# Fitting a nanobody to a positively charged protein surface

How does a binder get a grip on a surface crowded with lysines and arginines? Acidic side chains can pair with those charges, but water competes for both partners. Nonpolar side chains can cover the hydrophobic patches in between, provided their shapes fit. The site here, on the protein component of ribonuclease P from Spirochaetaceae, poses both problems.

The target sequence: MKENLTKNERLGKKSDLNRIFANGNTSKCYGAKILFLKSSLTYSRFAITIVRKFGNAVERNYTKRIFREFFRKQKFSIKESYDIVFVVYPGDFSYQNRLEQFNLLIKRANLVKSH

The starting nanobody: QVQLQESGGGLVQAGGSLRLSCAASGRNTENLVIGWFRQAPGKEREFVAAIDLILGSTKYVDSVKGRFTISRDNSKNTVYLEMNSLKPEDTAVYYCGAKYDIDDGPVTEDSISYWGQGTQVTVSS

This is the structural model for those sequences.
Amino acid sequence: MKENLTKNERLGKKSDLNRIFANGNTSKCYGAKILFLKSSLTYSRFAITIVRKFGNAVERNYTKRIFREFFRKQKFSIKESYDIVFVVYPGDFSYQNRLEQFNLLIKRANLVKSH
Amino acid sequence: QVQLQESGGGLVQAGGSLRLSCAASGRNTENLVIGWFRQAPGKEREFVAAIDLILGSTKYVDSVKGRFTISRDNSKNTVYLEMNSLKPEDTAVYYCGAKYDIDDGPVTEDSISYWGQGTQVTVSS
Repeated sequence: MKENLTKNERLGKKSDLNRIFANGNTSKCYGAKILFLKSSLTYSRFAITIVRKFGNAVERNYTKRIFREFFRKQKFSIKESYDIVFVVYPGDFSYQNRLEQFNLLIKRANLVKSH
Repeated sequence: QVQLQESGGGLVQAGGSLRLSCAASGRNTENLVIGWFRQAPGKEREFVAAIDLILGSTKYVDSVKGRFTISRDNSKNTVYLEMNSLKPEDTAVYYCGAKYDIDDGPVTEDSISYWGQGTQVTVSS
């Protein structure tokens, strides 16, 4: 089974993102937060947003890439049928710090499958 | 949904000052970019200034730089536009507009998702 993100698993439409920000449930930790909303799809969708003036283009693209990798590697352990958005804030955070943020937020949002 | 309430407009003499306020309510208001736009009679609505509420980053149209200051008070979910050295050409209806900070796109009239009702600023000579 591939751990790839397909086009269908990415939240790209601005209208979807606005709806999740306006209506979604929120949990946060130092350096990031998660927004999530139950959907009618049989799979979960994912996006990363980065606040304005977060570093340069290289830093922003790297941050988006590692969060996509975290989701891709764990998606079969994450509940289906949710629209999920990570909001990432600037700071002196290592790769391991960002992984810990991801895992903590998924847990706080109660998005880990029970079994 | 996000709701925006402007206040602080009025009549002022040229060279004078006014402070506009925009109070935001709704979900995740800390993730908004809030801007001021203005529309003079017979003209299109134009960008004036914007601020993001998380980092406080600001942007201004060139014609107001050095005269207008945008600021925030996150404890009140409120954005201010301090307008100094006002000129008759600053006369307009001033609108507060907001969007969620979901991409790096510019803050333009077309990018705004939520609008206030507007407040009139009149600068007499």

Residues are numbered sequentially along each chain, with no antibody numbering scheme. Every edit is in the nanobody, and each step is compared with the incumbent, the best design so far. All structures and binding effects are computed estimates that have not been tested experimentally.

## 1. Position 100 in CDR3

Is Tyr100Ile neutral for predicted binding? No, it is highly detrimental. The tyrosine lies against Phe21 and Ala22 on a target helix, whereas the isoleucine variant cannot be placed reliably on the target. A smaller, branched side chain probably cannot replace the ring's broad face.

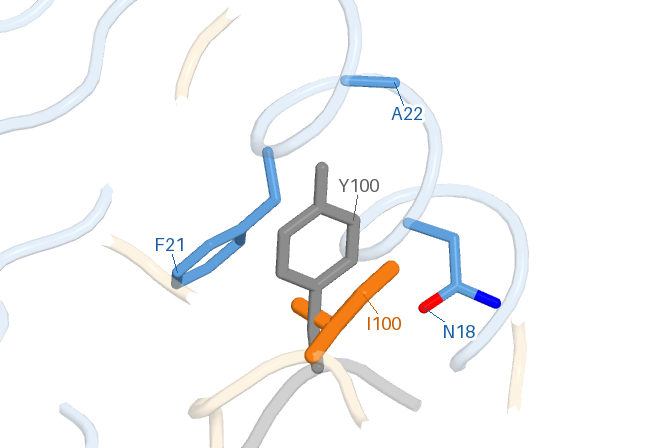
Tyr100Ile beside target Asn18, Phe21 and Ala22, with the old side chain gray, the new one orange and target residues blue. Only one of the repeated predictions is pictured each time, with dashes for its possible hydrogen bonds; a bond that most other predictions lack is treated as absent in the text.

## 2. Position 104 in CDR3

Does Asp104Ile push the modeled affinity up or down? Far down. The aspartate forms a salt bridge with target Arg60, and with isoleucine no convincing complex emerges. A hydrophobic side chain may be ill suited to these basic surroundings.

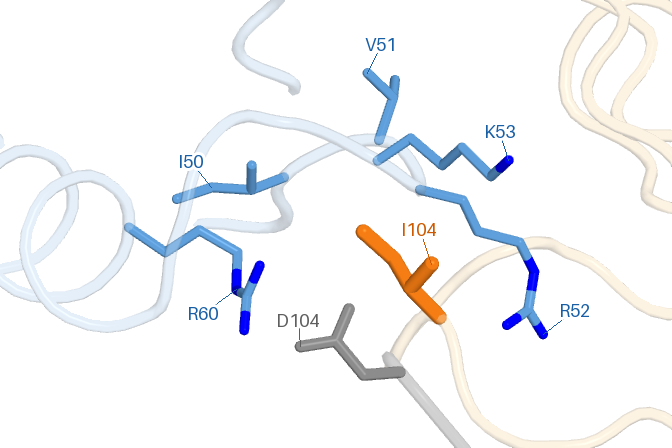
Asp104Ile laid onto the earlier pose, near target Arg52, Lys53 and Arg60.

## 3. Position 33 in CDR1

Should we expect Val33Lys to leave binding intact? No, the prediction changes for the worse. Valine rests against target Arg52, while lysine finds no lasting partner, plausibly because the charges repel. Nearby, the binder's Asn28 gains backbone hydrogen bonds, but both it and Glu30 lose their links to the target's own Lys33.

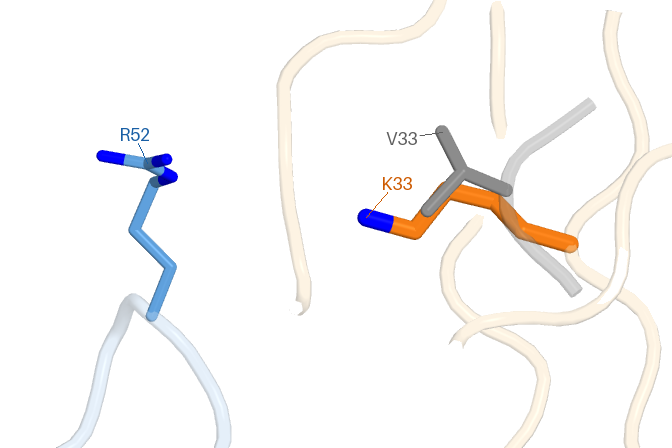
Val33Lys next to target Arg52.

## 4. Positions 28 and 111 in CDR1 and CDR3

After Asn28Gly and Ser111Asp, is the nanobody predicted to bind more or less avidly? Much less. Asn28 hydrogen-bonds to the target's Thr26, Lys33 and Phe21 backbone, while Ser111 only grazes target Lys14. The variant's placement is uncertain. Losing the asparagine's network is the likelier cause, though the edits are not tested separately.

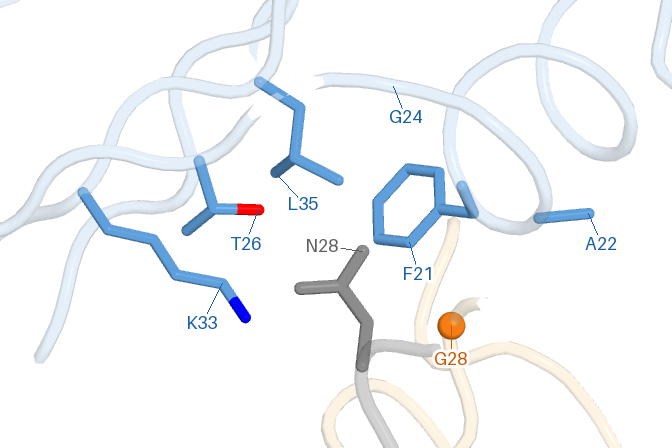
Asn28Gly among target Phe21, Thr26 and Lys33.

## 5. Positions 52 and 102 in CDR2 and CDR3

Are Asp52Gly and Ile102Phe neutral in the model? No, they are beneficial, and both enter the incumbent. Phe102 keeps isoleucine's contacts with target Leu17 and Phe21 and adds Lys14 and Thr49. The binder's Asp52 only brushes target Arg52, and glycine holds no contact. Binder Tyr114 also gains a hydrogen bond to target Asn18. The ring may fill the space between helix and strand better, but the credit belongs to the pair.

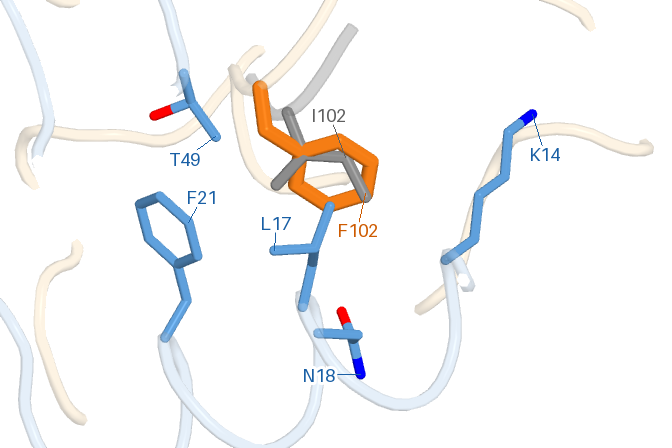
Ile102Phe with target Lys14, Leu17, Phe21 and Thr49.

## 6. Positions 100 and 104 in CDR3

Which way do Tyr100Asn and Asp104Thr move the predicted affinity? Sharply down. In the incumbent, Tyr100 covers target Asn18, Phe21 and Ala22, and Asp104 hydrogen-bonds to the backbone of target Lys53. The edited nanobody has no dependable binding mode. Both positions have already proved sensitive, and polar replacements do not appear to be enough when made together.

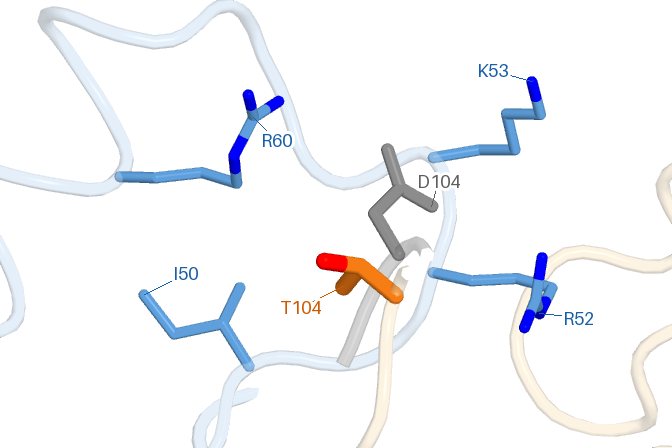
Asp104Thr laid onto the earlier pose, near target Arg52, Lys53 and Arg60.

## 7. Position 100 in CDR3

Should Tyr100Trp leave the computed binding intact, or change it? Change it, for the better, so the tryptophan is carried forward. It touches the same target residues, Asn18, Phe21 and Ala22, and its larger ring presumably covers them more fully. Binder Asn28 trades a hydrogen bond to target Lys33 for one to the Gly24 backbone. The gain comes even though binder Asp101 loses its salt bridge to target Arg52.

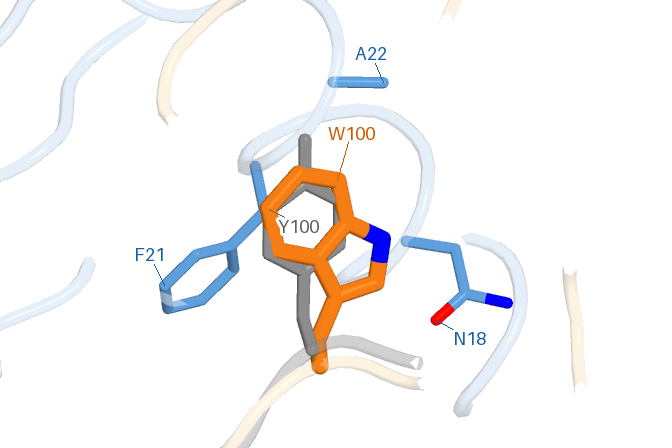
Tyr100Trp against target Asn18, Phe21 and Ala22.

## 8. Positions 101 and 107 in CDR3

With Asp101Lys and Val107Ser, is binding expected to be more or less avid? Far less. Asp101 sits against target Val51 and Arg52 and hydrogen-bonds to the arginine's backbone, while Val107 only skims that arginine. The model cannot settle on a complex for the variant. Reversing a charge beside the arginine is the natural suspect, although the serine may contribute.

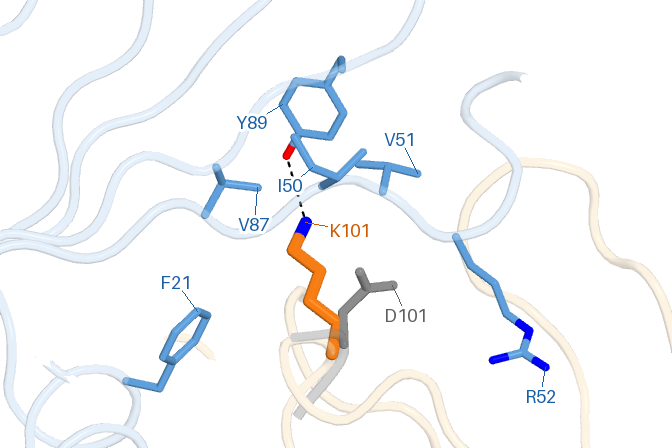
Asp101Lys near target Val51, Arg52 and Tyr89.

## 9. Position 113 in CDR3

Is Ser113Thr neutral as far as predicted binding goes? Yes, essentially, and the incumbent keeps its serine. Threonine gives up a hydrogen bond to target Asn18 and only grazes that residue and Lys14, while binder Arg27 regains contact with target Ala22. The lost bond seems to matter little.

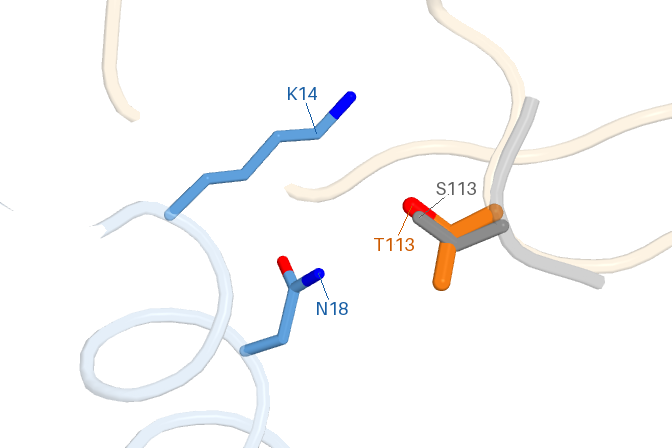
Ser113Thr beside target Lys14 and Asn18.

## 10. Positions 102 and 106 in CDR3

Do Phe102Trp and Pro106Glu push the computed affinity up or down? Down. Tryptophan retains phenylalanine's contacts with target Lys14, Leu17, Phe21 and Thr49, and hydrogen-bonds to Asn18 where phenylalanine simply touches it. Glutamate loses proline's faint contact with target Arg52. These contacts do not explain the decline, which might reflect an oversized ring or a loosened loop.

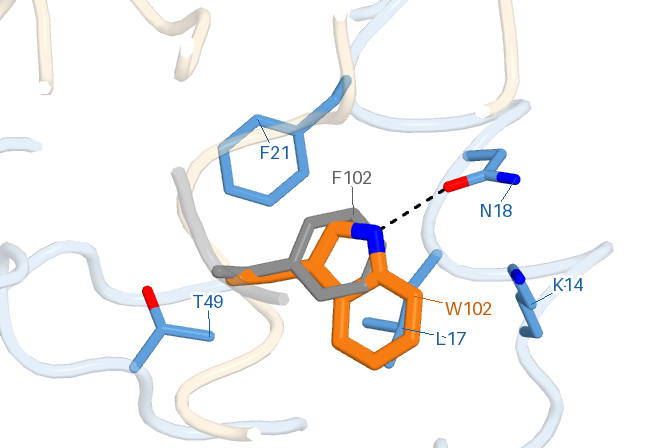
Phe102Trp with target Lys14, Leu17, Asn18, Phe21 and Thr49.

## 11. Positions 99 and 100 in CDR3

Should we expect binding to stay intact with Lys99Thr and Trp100His? No, it is predicted to be much worse. Threonine removes a positive charge close to target Arg52, which ought to help, yet no credible complex results. Histidine is smaller and more polar than tryptophan, so poorer coverage of target Asn18, Phe21 and Ala22 would fit the earlier steps.

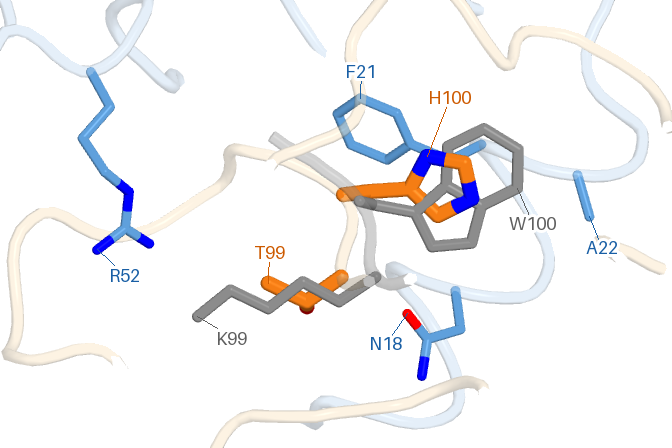
Trp100His and Lys99Thr near target Asn18, Phe21, Ala22 and Arg52.

## 12. Positions 28, 55, 57 and 107 across the three CDRs

After Asn28Gly, Leu55Phe, Ser57Val and Val107Gln, does the modeled nanobody bind more or less avidly? Much less, and its position on the target becomes doubtful. In the incumbent, Asn28 hydrogen-bonds to target Phe21, Gly24 and Thr26, and Leu55 leans on Val51 and Pro90. Ser57 and Val107 make only glancing contacts. Blame cannot be divided, but Asn28Gly also features in the loss at step 4.

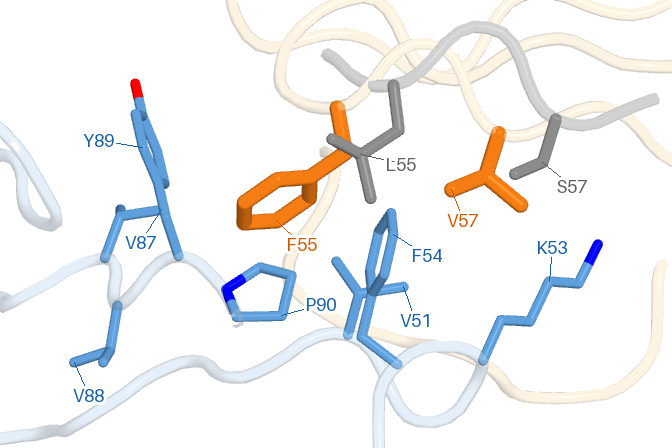
Leu55Phe and Ser57Val near target Val51, Lys53, Phe54 and Pro90.

## 13. Positions 34, 52, 99 and 106 across the three CDRs

Are Ile34Met, Gly52Arg, Lys99Phe and Pro106Asp a neutral set for predicted binding? No, they are beneficial, and all four join the incumbent. Where glycine has no partner, the binder's new Arg52 lies along target Arg52, Lys53 and Phe54 and hydrogen-bonds to the target arginine's backbone. Its long side chain apparently offers enough to offset the like charges.

Met34, Phe99 and Asp106 make no lasting target contact, though replacing Lys99 may relieve repulsion from target Arg52. Binder Ser57 gains a hydrogen bond to the target's Phe54 backbone, while Asp101 loses its own to the Arg52 backbone. No single edit can claim the gain.

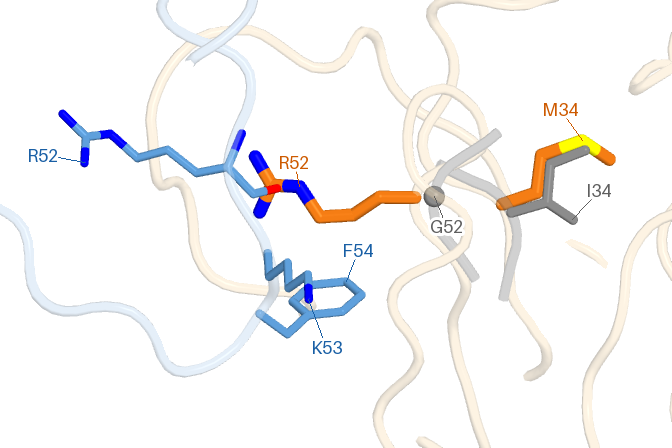
Gly52Arg and Ile34Met, with target Arg52, Lys53 and Phe54.

## 14. Positions 57 and 104 in CDR2 and CDR3

Do Ser57Gly and Asp104Trp raise or lower the expected affinity? They lower it greatly, leaving no trustworthy complex. Glycine removes a side chain at a position that touches target Lys53 and hydrogen-bonds to the Phe54 backbone. Asp104 has no stable target contact by now, so any harm from replacing it may involve loop shape, overall charge or tryptophan's bulk.

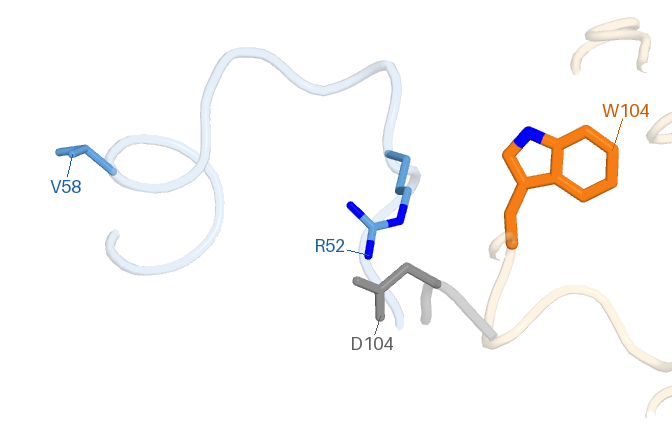
Asp104Trp near target Arg52 and Val58.

## 15. Positions 27, 52, 54 and 110 across the three CDRs

Should Arg27Gly, Arg52Pro, Ile54Leu and Asp110Phe leave modeled binding intact? No, it becomes far worse. Gly27 loses arginine's contact with target Asn23 and its hydrogen bonds to Gly24 and Asn25. Pro52 loses the whole hold on the target loop from Arg52 to Phe54. Leu54 still meets target Val51 and Tyr89, and position 110 still just brushes Lys14. The two lost arginines probably dominate, despite a restored salt bridge from binder Asp101 to target Arg52.

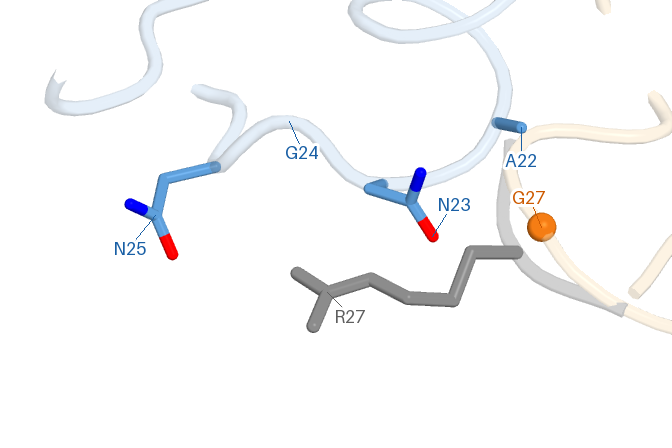
Arg27Gly beside target Ala22, Asn23, Gly24 and Asn25.

## 16. Positions 57 and 103 in CDR2 and CDR3

After Ser57Met and Asp103Pro, is predicted binding more or less avid? Considerably less. Methionine touches target Arg52 and Lys53 but loses serine's hydrogen bond to the Phe54 backbone. Asp103 forms a salt bridge with target Lys64 and a hydrogen bond from its backbone to Thr49. Proline, lacking both the charge and a backbone NH, keeps neither. Either edit could account for the drop.

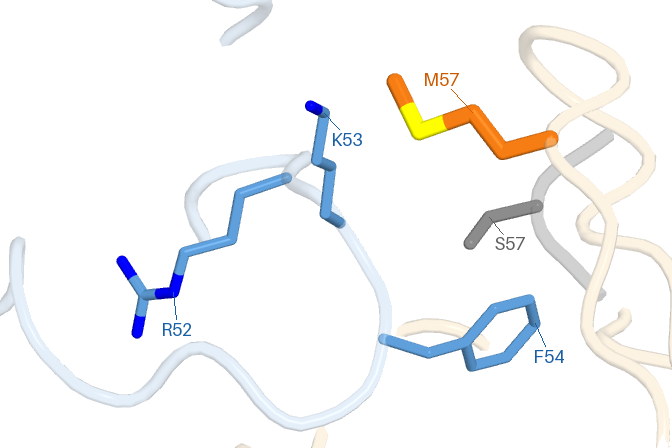
Ser57Met with target Arg52, Lys53 and Phe54.

## What this target wants from a binder

The best design comes from step 13 and carries Ile34Met, Asp52Arg, Lys99Phe, Tyr100Trp, Ile102Phe and Pro106Asp. It is predicted to bind far better than the start, with a confidently modeled interface.

Its sequence: QVQLQESGGGLVQAGGSLRLSCAASGRNTENLVMGWFRQAPGKEREFVAAIRLILGSTKYVDSVKGRFTISRDNSKNTVYLEMNSLKPEDTAVYYCGAFWDFDDGDVTEDSISYWGQGTQVTVSS

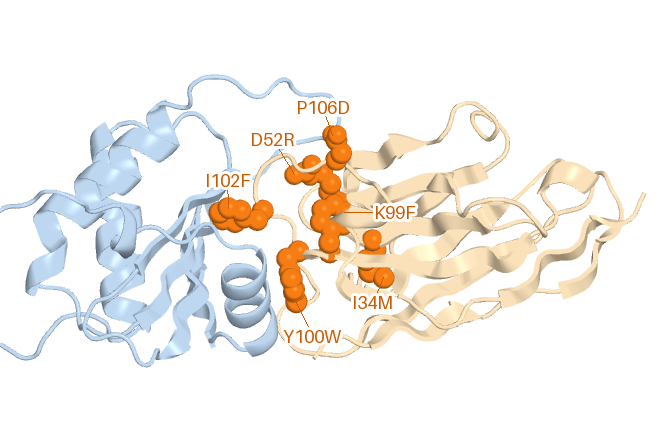
The final complex, with the target pale blue, the binder pale orange and the side chains that differ from the start as orange spheres.

The predictions favor two aromatics in CDR3 around target Phe21. Position 100 does best with a large ring, tryptophan over tyrosine. Phenylalanine at 102 appears to suit the hydrophobic patch formed by target Leu17, Phe21, Ala47, Ile48 and Val85.

Polar contacts surround this core, with their support coming from combined edits. In CDR1, Arg27 and Asn28 supply hydrogen bonds to the target stretch from Phe21 to Thr26. In CDR2, Arg52 and Ser57 bond to the backbone of the target's basic loop, while hydrophobic Ile54 and Leu55 cover its Val51. In CDR3, Asp103 pairs with target Lys64.

The models argue against smaller side chains at 100, glycine at 27 or 28, and replacing the aspartates at 101, 103 or 104. They also disfavor lysine at 33, and probably at 101, near target Arg52. Positive charge appears acceptable on this basic surface where the side chain also packs and hydrogen-bonds, as the binder's two interface arginines do.